Biochemist: One isoleucine on a target helix sits where the antibody's heavy-chain and light-chain loops converge. What are we looking at?

Structural biologist: An antibody Fv modelled against the CSON010336 protein of Culicoides sonorensis. All structures and binding effects here are computed, and only experiments could confirm them.

Biochemist: The target sequence is: MPSDLEIEEIHNLLSRHRIQIGKDIEAHLLGLLVKKNVLTLDDEEFVSNGLTIDDKCNRLIEIISKNGYDKFQEFCYSIESEFTKLITDLINDGLNCSKLN

The starting design is: VH: EVQLVESGGGLVQPGGSLRLSCAASGFTIRFYFMHWVRQAPGKGLEWVASIIMRFPLTYYADSVKGRFTISADTSKNTAYLQMNSLRAEDTAVYYCARLVLFGIGEYSKGYWGQGTLVTVSS VL: DIQMTQSPSSLSASVGDRVTITCRASQSIEPGLAWYQQKPGKAPKLLIYSGKNLASGVPSRFSGSRSGTDFTLTISSLQPEDFATYYCQQWLFPHTTFGEGTKVEIK

Modelled complex:
């Protein structure tokens, strides 16, 4: 079971990238996540029922973060080929390097 | 001073298993992309696997996916490569490396160990 | 995976010669190309990162440049210690790929 600290770390990381997540939800991110079994159909419906793009982002972030790094890994692997900006941003945020070009 | 020291290489039969170690000093591997790169005798460099311990995330070359597992133990500051179902074409010197990723600063320095030889032969 | 085409596979040169080695990436990808030098029995040594930046302690006779998907390593005046094999490395997340290598030999 993931710790509260682990869940909070993932939640904070994803929340820092909410603008890009919102753009990707408007593209086809949720459909991809269902295809890759990261989200269930019930999860997709829940996220899609958000009233605003920001609400949809919050709902998705909660689902991805609540099961700790195992779910976060599934998320990262699923988006690698089609959502390159997002995955690159997440990895750069997580590395101990402040001076990337 | 950054150092990477590989160990665990040796002679193994096809179908066998071997675990390589890469002991790191001078930096904390938790915050870096760590890599295994191999070089068959008389051949060029081939990337094998990478790990970002922070998450963690792991990545593999197609030639080894499903057979090799990269891991690390942050308390020992050591990365590992578990190699299963070994084949003759896996024969190589295996290097542990902290490679240049995106830029400038500490990532721009690129560090390699001395390599450890793995020979897969009957 | 990225396919890297490195040329030539080998060349013969004399001390003082200008040497040029090329890597072509199969895709236009930013940033991530590096150049390495490797001598027999030794680990590779970083020469150039991000296409054009000299690594620490590398002599200024080494330079890197880029034109589209073509990356070039140049040694302006070859020295005896420069006879080695050179590799380019391209990073296309999540994978990295090395060129096939260029062996620079004494003429």
């Amino acid at each position: 079971m993931p710790s509260d600290l682990e869940i909070e770390e993932i939640h904070n990381l994803l929340s820092r990238h909410r603008i890009q997540i919102g753009k990707d939800i408007e593209a086809h991110l949720l459909g991809l996540l269902v295809k890759k079994n990261v989200l269930t159909l019930d999860d997709e419906e829940f996220v899609s029922n958000g009233l605003t793009i920001d609400d949809k982002c919050n709902r998705l972030i909660e689902i991805i973060s609540k099961n700790g790094y195992d779910k976060f890994q599934e998320f990262c692997y699923s988006i690698e080929s089609e959502f390159t900006k997002l995955i690159t941003d997440l990895i750069n945020d997580g590395l101990n390097c402040s001076k990337l070009n | 001073e950054v150092q990477l020291v590989e160990s665990g290489g040796g002679l193994v039969q096809p179908g066998g298993s071997l675990r390589l170690s890469c002991a790191a000093s001078g930096f904390t591997i938790r915050f870096y992309f760590m890599h295994w790169v191999r070089q068959a005798p008389g051949k060029g460099l081939e990337w094998v696997a990478s790990i970002i311990m922070r998450f963690p995330l792991t990545y593999y070359a197609d030639s080894v996916k499903g057979r090799f597992t990269i891991s690390a133990d942050t308390s020992k500051n050591t990365a590992y490569l578990q190699m299963n179902s070994l084949r003759a074409e896996d024969t190589a010197v295996y290097y542990c490396a902290r490679l240049v990723l995106f830029g400038i600063g500490e990532y721009s320095k690129g560090y390699w160990g001395q390599g450890t030889l793995v020979t897969v032969s009957s | 995976d990225i396919q890297m085409t490195q040329s030539p596979s080998s060349l013969s040169a004399s001390v003082g010669d200008r040497v040029t080695i090329t890597c072509r990436a199969s895709q236009s990808i930013e940033p991530g190309l590096a150049w390495y030098q490797q001598k027999p029995g030794k680990a590779p040594k970083l020469l150039i990162y991000s296409g054009k930046n000299l690594a620490s302690g590398v002599p200024s006779r080494f330079s890197g440049s880029r034109s589209g998907t073509d990356f070039t390593l140049t040694i302006s005046s070859l020295q005896p210690e420069d006879f080695a094999t050179y590799y380019c490395q391209q990073w296309l997340f999540p994978h990295t790929t090395f060129g096939e290598g260029t062996k620079v030999e004494i003429k």

Numbering runs sequentially along each chain. How does the design sit?

Structural biologist: That isoleucine is target I91, met by heavy-chain I52 and F55 and light-chain F93. Heavy-chain CDR-H2 also lies along target Q73, C76, Y77 and E80, while CDR-H3 reaches target N92 and L95.

Biochemist: What does heavy-chain R54Y/Y59N, in CDR-H2, do?

Structural biologist: Predicted affinity falls sharply. Heavy-chain R54 only grazes target Y69 and G94 at the start, while heavy-chain Y59 rests against target Y77 and E80. The variant cannot be placed reliably. Losing that aromatic surface could matter, as could replacing a flexible cation with a ring. The starting design remains the running best.

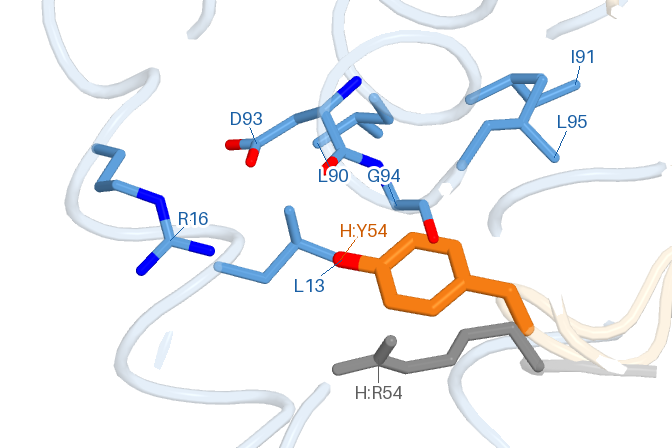
Heavy-chain R54Y laid onto the earlier pose near target L13, R16 and G94, with the old side chain gray, the new one orange and target residues blue. In every panel, a dashed line is a polar contact in that particular model; the description keeps to bonds found in a majority of the models.

Biochemist: And heavy-chain F31N/P56G?

Structural biologist: Predicted binding is stronger, and both changes enter the running best. In CDR-H1, position 31 brushes target L95 before, and L95 and S98 after. Position 56 gives up its backbone hydrogen bond to target Q73, and heavy-chain T58 loses a hydrogen bond to target Y77. These contacts don't explain the gain, though glycine might let the loop settle differently.

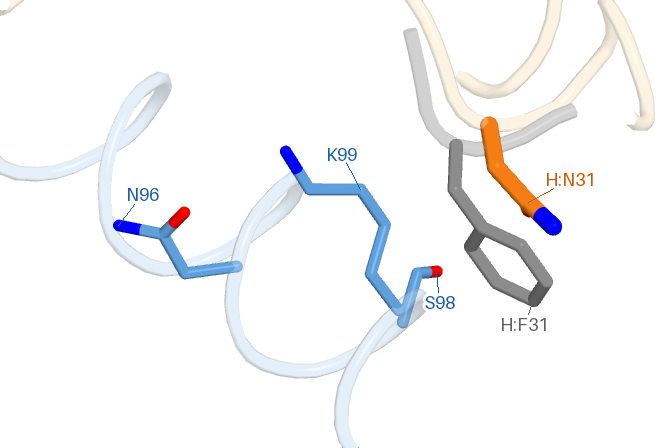
Heavy-chain F31N near target N96, S98 and K99.

Biochemist: How about heavy-chain Y107G with light-chain F93P?

Structural biologist: The predicted effect is strongly negative, so neither is kept. In the running best, heavy-chain Y107 lies against target L95 and K99, and light-chain F93, in CDR-L3, covers target I87 and I91. The variant removes both rings and yields no trustworthy pose. Lost nonpolar packing is a plausible cause, and proline also constrains the backbone.

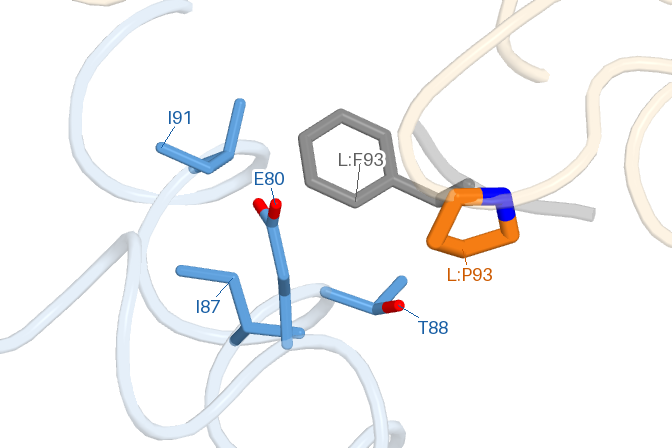
Light-chain F93P laid onto the earlier pose beside target E80, I87, T88 and I91.

Biochemist: What happens with heavy-chain I52V/R54E?

Structural biologist: It underperforms badly in silico and is dropped. Heavy-chain I52 touches target I91, and heavy-chain R54 now forms a salt bridge with target E9 and leans on S98. The variant's placement is too uncertain to read, but glutamate would face a like charge, and valine would have less reach toward the target.

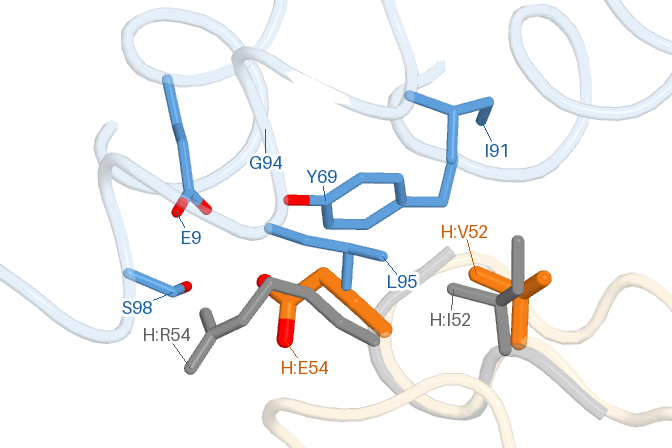
Heavy-chain I52V/R54E laid onto the earlier pose near target E9, I91 and S98.

Biochemist: What of heavy-chain G103N/G105D, in CDR-H3?

Structural biologist: Predicted affinity rises, and both join the running best. Neither position holds a steady target contact, before or after. Elsewhere, heavy-chain N31 settles against target S98, and heavy-chain Y107 leaves target L95. Replacing glycines may restrict the loop's shape, an indirect benefit that the contacts cannot establish.

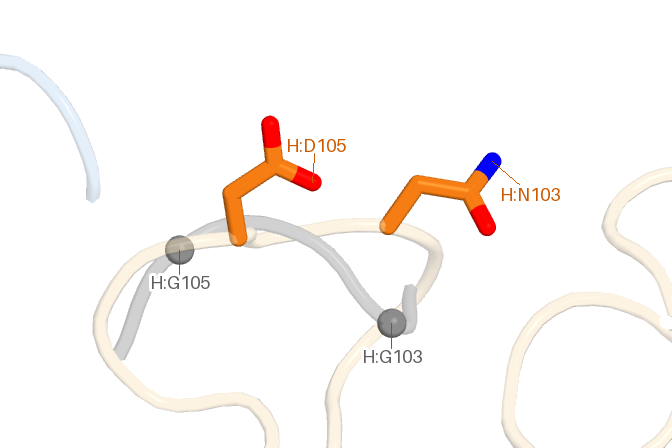
Heavy-chain G103N/G105D, with no target residue close enough to be drawn.

Biochemist: And heavy-chain F102S with light-chain F93H?

Structural biologist: That is expected to hurt, so it is set aside. Heavy-chain F102 rests on target T88 and N92, whereas serine makes no lasting contact. Light-chain 93 moves from target I87, T88 and I91 to T84. Heavy-chain F55 also leaves target I91, and heavy-chain Y59 loses its hydrogen bond to target E80. The more polar replacements seem to cover this helix poorly.

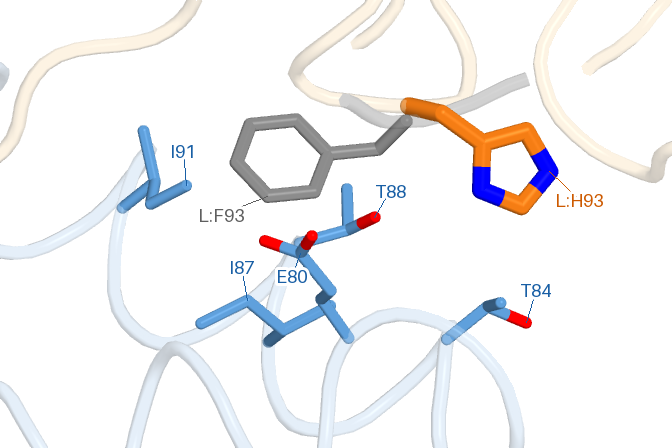
Light-chain F93H among target T84, I87, T88 and I91.

Biochemist: What about light-chain F93H/P94S?

Structural biologist: Predicted binding is weaker, and the running best stands. Histidine keeps target I87 and I91 but trades T88 for E80. Serine touches target E80 as proline does, yet heavy-chain Y59 again loses its hydrogen bond there. Histidine may suit the isoleucines less than phenylalanine, although neither variant carries it alone.

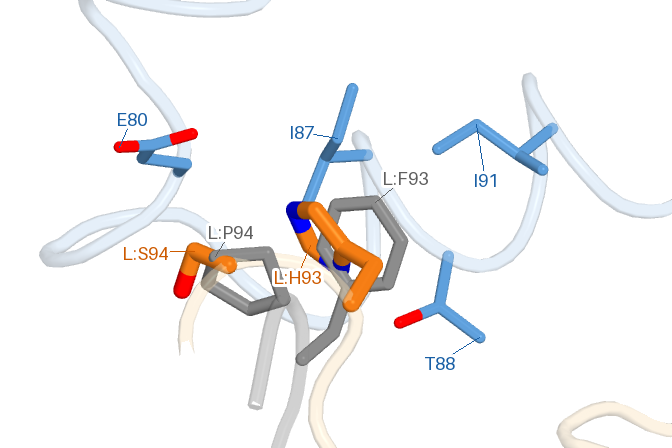
Light-chain F93H/P94S beside target E80, I87 and I91.

Biochemist: How does heavy-chain L57N/Y107H fare?

Structural biologist: Predicted affinity drops steeply, and neither change stays. Heavy-chain L57 nestles against target Q73, C76 and Y77, while heavy-chain Y107 touches target K99. No dependable pose emerges for the variant. Asparagine could be too polar for the cysteine and aromatic ring that leucine covers, but the histidine may contribute too.

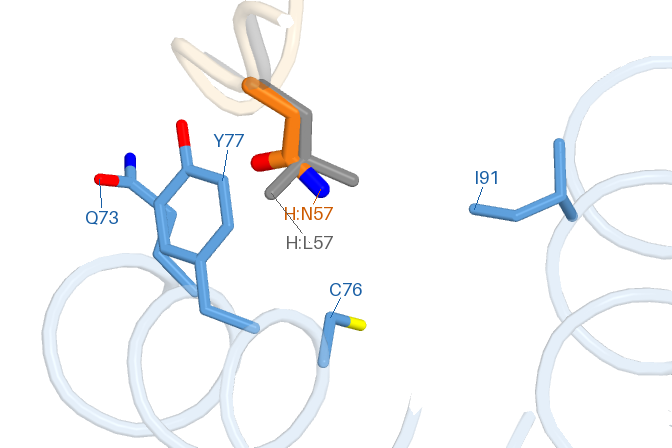
Heavy-chain L57N laid onto the earlier pose beside target Q73, C76 and Y77.

Biochemist: And heavy-chain I52L/F102T?

Structural biologist: It underperforms the running best in silico and is discarded. Leucine still meets target I91, but threonine loses target T88 and only skims N92. Light-chain F93 also leaves target T88. Heavy-chain F33 gains target I91, and heavy-chain G56 makes backbone hydrogen bonds to target Q73 and Y77, apparently without compensating. As with serine, I suspect position 102 misses its ring.

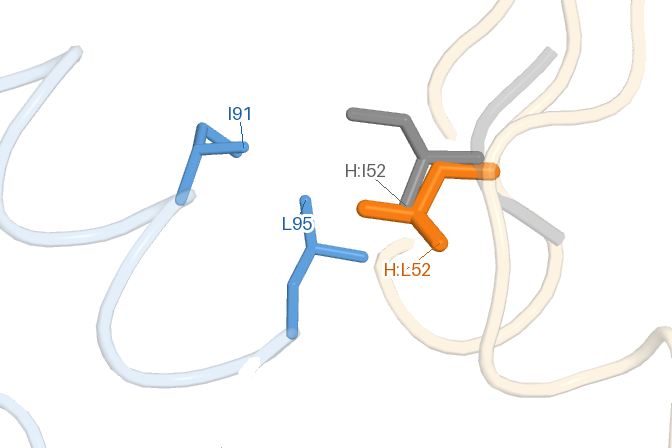
Heavy-chain I52L beside target I91 and L95.

Biochemist: What does heavy-chain G56S/I104V do?

Structural biologist: Predicted affinity is essentially unchanged, so the running best stays. Serine gains a backbone hydrogen bond to target Q73 as heavy-chain F55 loses its own. Valine sits against target N92, where isoleucine only brushes N92, N96 and K99. It looks like an even exchange.

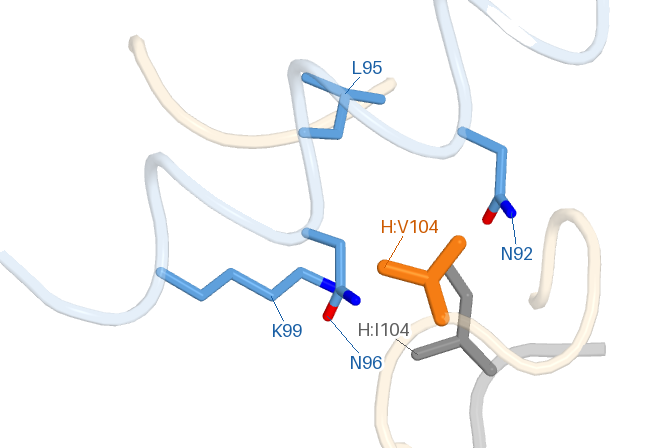
Heavy-chain I104V near target N92, N96 and K99.

Biochemist: And heavy-chain L101S/Y107G?

Structural biologist: The predicted effect is neutral, and neither is adopted. Position 101 loses a faint touch on target L95, position 107 loses target K99, and light-chain F93 leaves target T88. Heavy-chain I52 and I104 move onto target L95, perhaps compensating. The tyrosine appears dispensable here, which casts suspicion on its earlier partners, light-chain F93P and heavy-chain L57N.

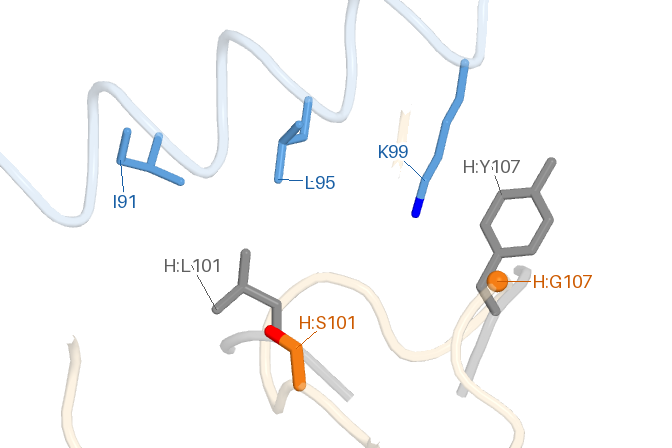
Heavy-chain L101S/Y107G near target I91, L95 and K99.

Biochemist: What about heavy-chain Y32R/Y107W?

Structural biologist: It performs about the same in silico, leaving the running best in place. Position 32 stays marginal, grazing target L95 and C97 instead of L95 and K99. Tryptophan shifts position 107 from target K99 to S98. Heavy-chain N31 swaps target S98 for a hydrogen bond to the target N101 backbone, and heavy-chain I52 gains target L95. This edge seems accommodating.

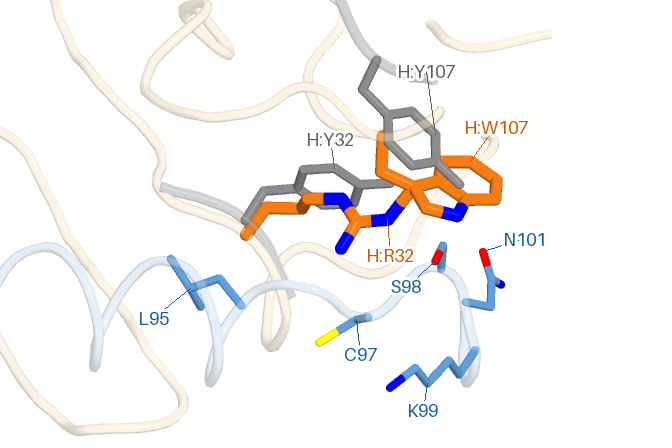
Heavy-chain Y32R/Y107W near target C97, S98 and K99.

Biochemist: And heavy-chain G56S with light-chain P94R?

Structural biologist: Predicted binding is much weaker, so both are left behind. Serine again takes over the backbone hydrogen bond to target Q73 from heavy-chain F55. Arginine touches target E80, as proline does, without forming a salt bridge, and light-chain F93 loses target T88. Since serine was tolerated earlier, arginine is the likelier cause, perhaps because proline shapes CDR-L3.

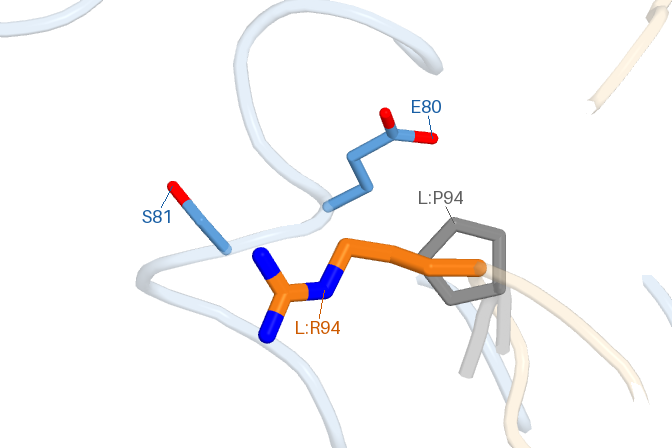
Light-chain P94R beside target E80 and S81.

Biochemist: How does heavy-chain G56L/Y59F do?

Structural biologist: The predicted effect is negative, and the variant is not kept. Leucine makes a backbone hydrogen bond to target Q73, which glycine only grazes. Phenylalanine still lies against target Y77 but lacks the hydroxyl that bonds to target E80. That missing bond is a reasonable explanation, though leucine's share is unknown.

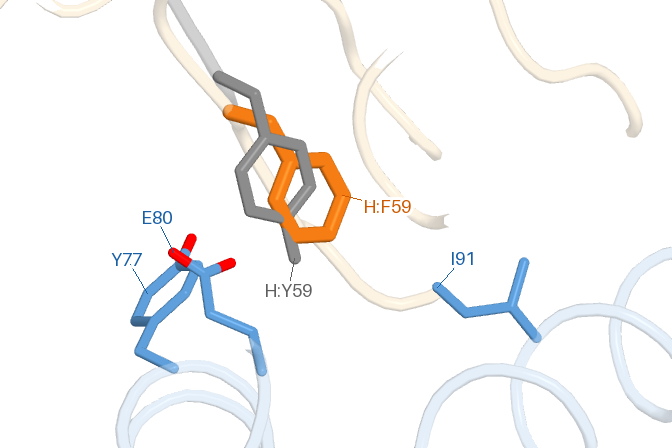
Heavy-chain Y59F beside target Y77, E80 and I91.

Biochemist: What of heavy-chain T58W/I104N?

Structural biologist: Predicted affinity falls, so the running best holds. Position 58 keeps its backbone hydrogen bond to target Y77, and position 104 remains peripheral, now skimming target N92 and L95. Heavy-chain N31 loses target S98, while heavy-chain Y32 gains target C97 and heavy-chain I52 and F55 gain target L95. The contacts offer no clear explanation.

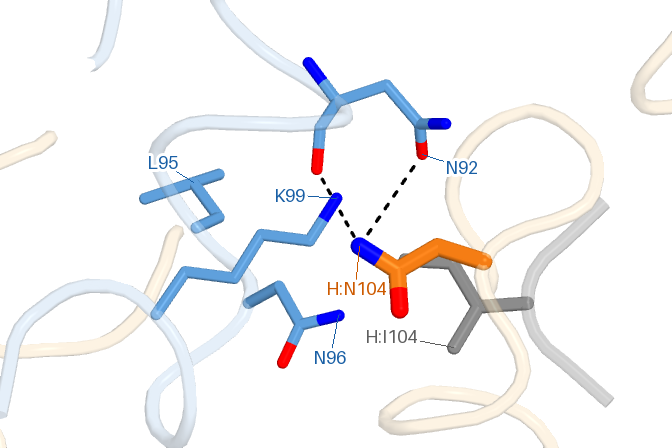
Heavy-chain I104N near target N92, L95 and N96.

Biochemist: And heavy-chain N31L/R54L?

Structural biologist: It is expected to hurt considerably and is not carried forward. Both original residues touch target S98, and the arginine pairs with target E9. The variant has no credible pose. Leucine offers neither charge nor a side-chain hydrogen bond, so it plausibly suits this polar spot poorly.

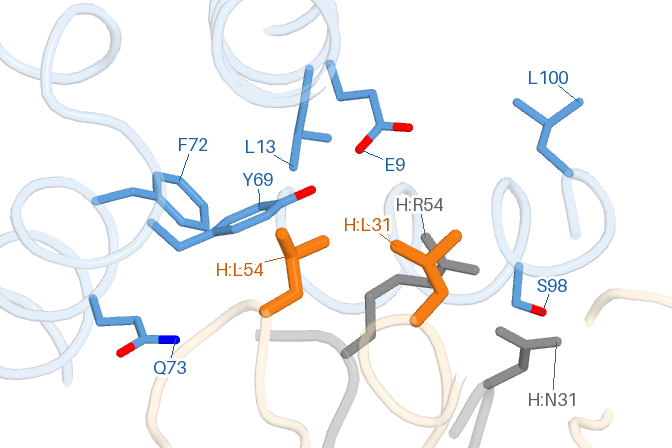
Heavy-chain N31L/R54L laid onto the earlier pose near target E9, Y69 and S98.

Biochemist: What happens with heavy-chain R54H/G56R?

Structural biologist: Predicted binding holds roughly level, and the running best is retained. Histidine replaces the salt bridge with hydrogen bonds to target E9 and Y69 and keeps S98. The new arginine lies against target Y69, forms a salt bridge with D70, and bonds through its backbone to Q73, which heavy-chain F55 stops doing. These polar contacts may offset the losses.

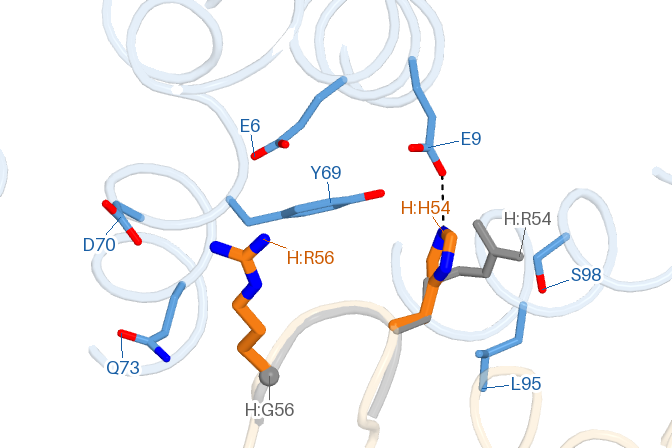
Heavy-chain R54H/G56R near target E9, Y69, D70 and Q73.

Biochemist: Which design comes out best overall?

Structural biologist: The one carrying heavy-chain F31N/P56G/G103N/G105D. Its predicted binding is far stronger than the start's, with moderate confidence in the interface.

Its sequence is: VH: EVQLVESGGGLVQPGGSLRLSCAASGFTIRNYFMHWVRQAPGKGLEWVASIIMRFGLTYYADSVKGRFTISADTSKNTAYLQMNSLRAEDTAVYYCARLVLFNIDEYSKGYWGQGTLVTVSS VL: DIQMTQSPSSLSASVGDRVTITCRASQSIEPGLAWYQQKPGKAPKLLIYSGKNLASGVPSRFSGSRSGTDFTLTISSLQPEDFATYYCQQWLFPHTTFGEGTKVEIK

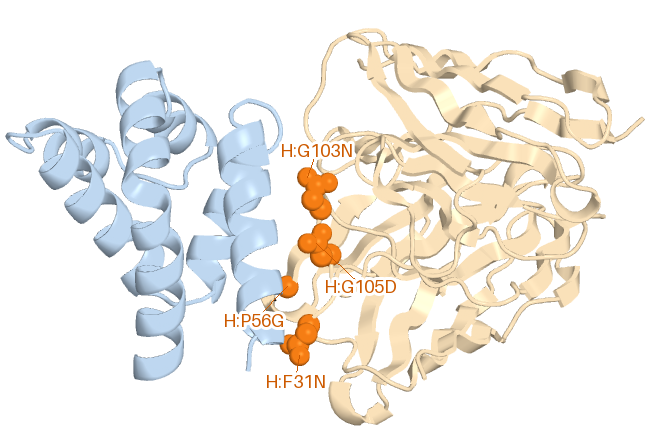
The final complex, with the target pale blue, the binder pale orange and side chains that differ from the start as orange spheres.

Biochemist: So what does this target want from a binder?

Structural biologist: The predictions favor nonpolar cover for its helices: heavy-chain I52 and F55 and light-chain F93 around target I91, heavy-chain L57 against target C76 and Y77, and heavy-chain F102 over target T88 and N92. Heavy-chain F55, never varied, also reaches target L13, Y69 and F72. The acidic residues appear to want polar partners: arginine, or possibly histidine, at heavy-chain 54 for target E9, and the heavy-chain Y59 hydroxyl for target E80.

The models also favor keeping light-chain P94, along with heavy-chain N31, G56, N103 and D105, while heavy-chain 32, 101 and 107 look permissive. They argue against small or polar replacements at the packing positions, glutamate, leucine or tyrosine at heavy-chain 54, and arginine at light-chain 94. Because the changes come in pairs, each single-position preference remains an inference.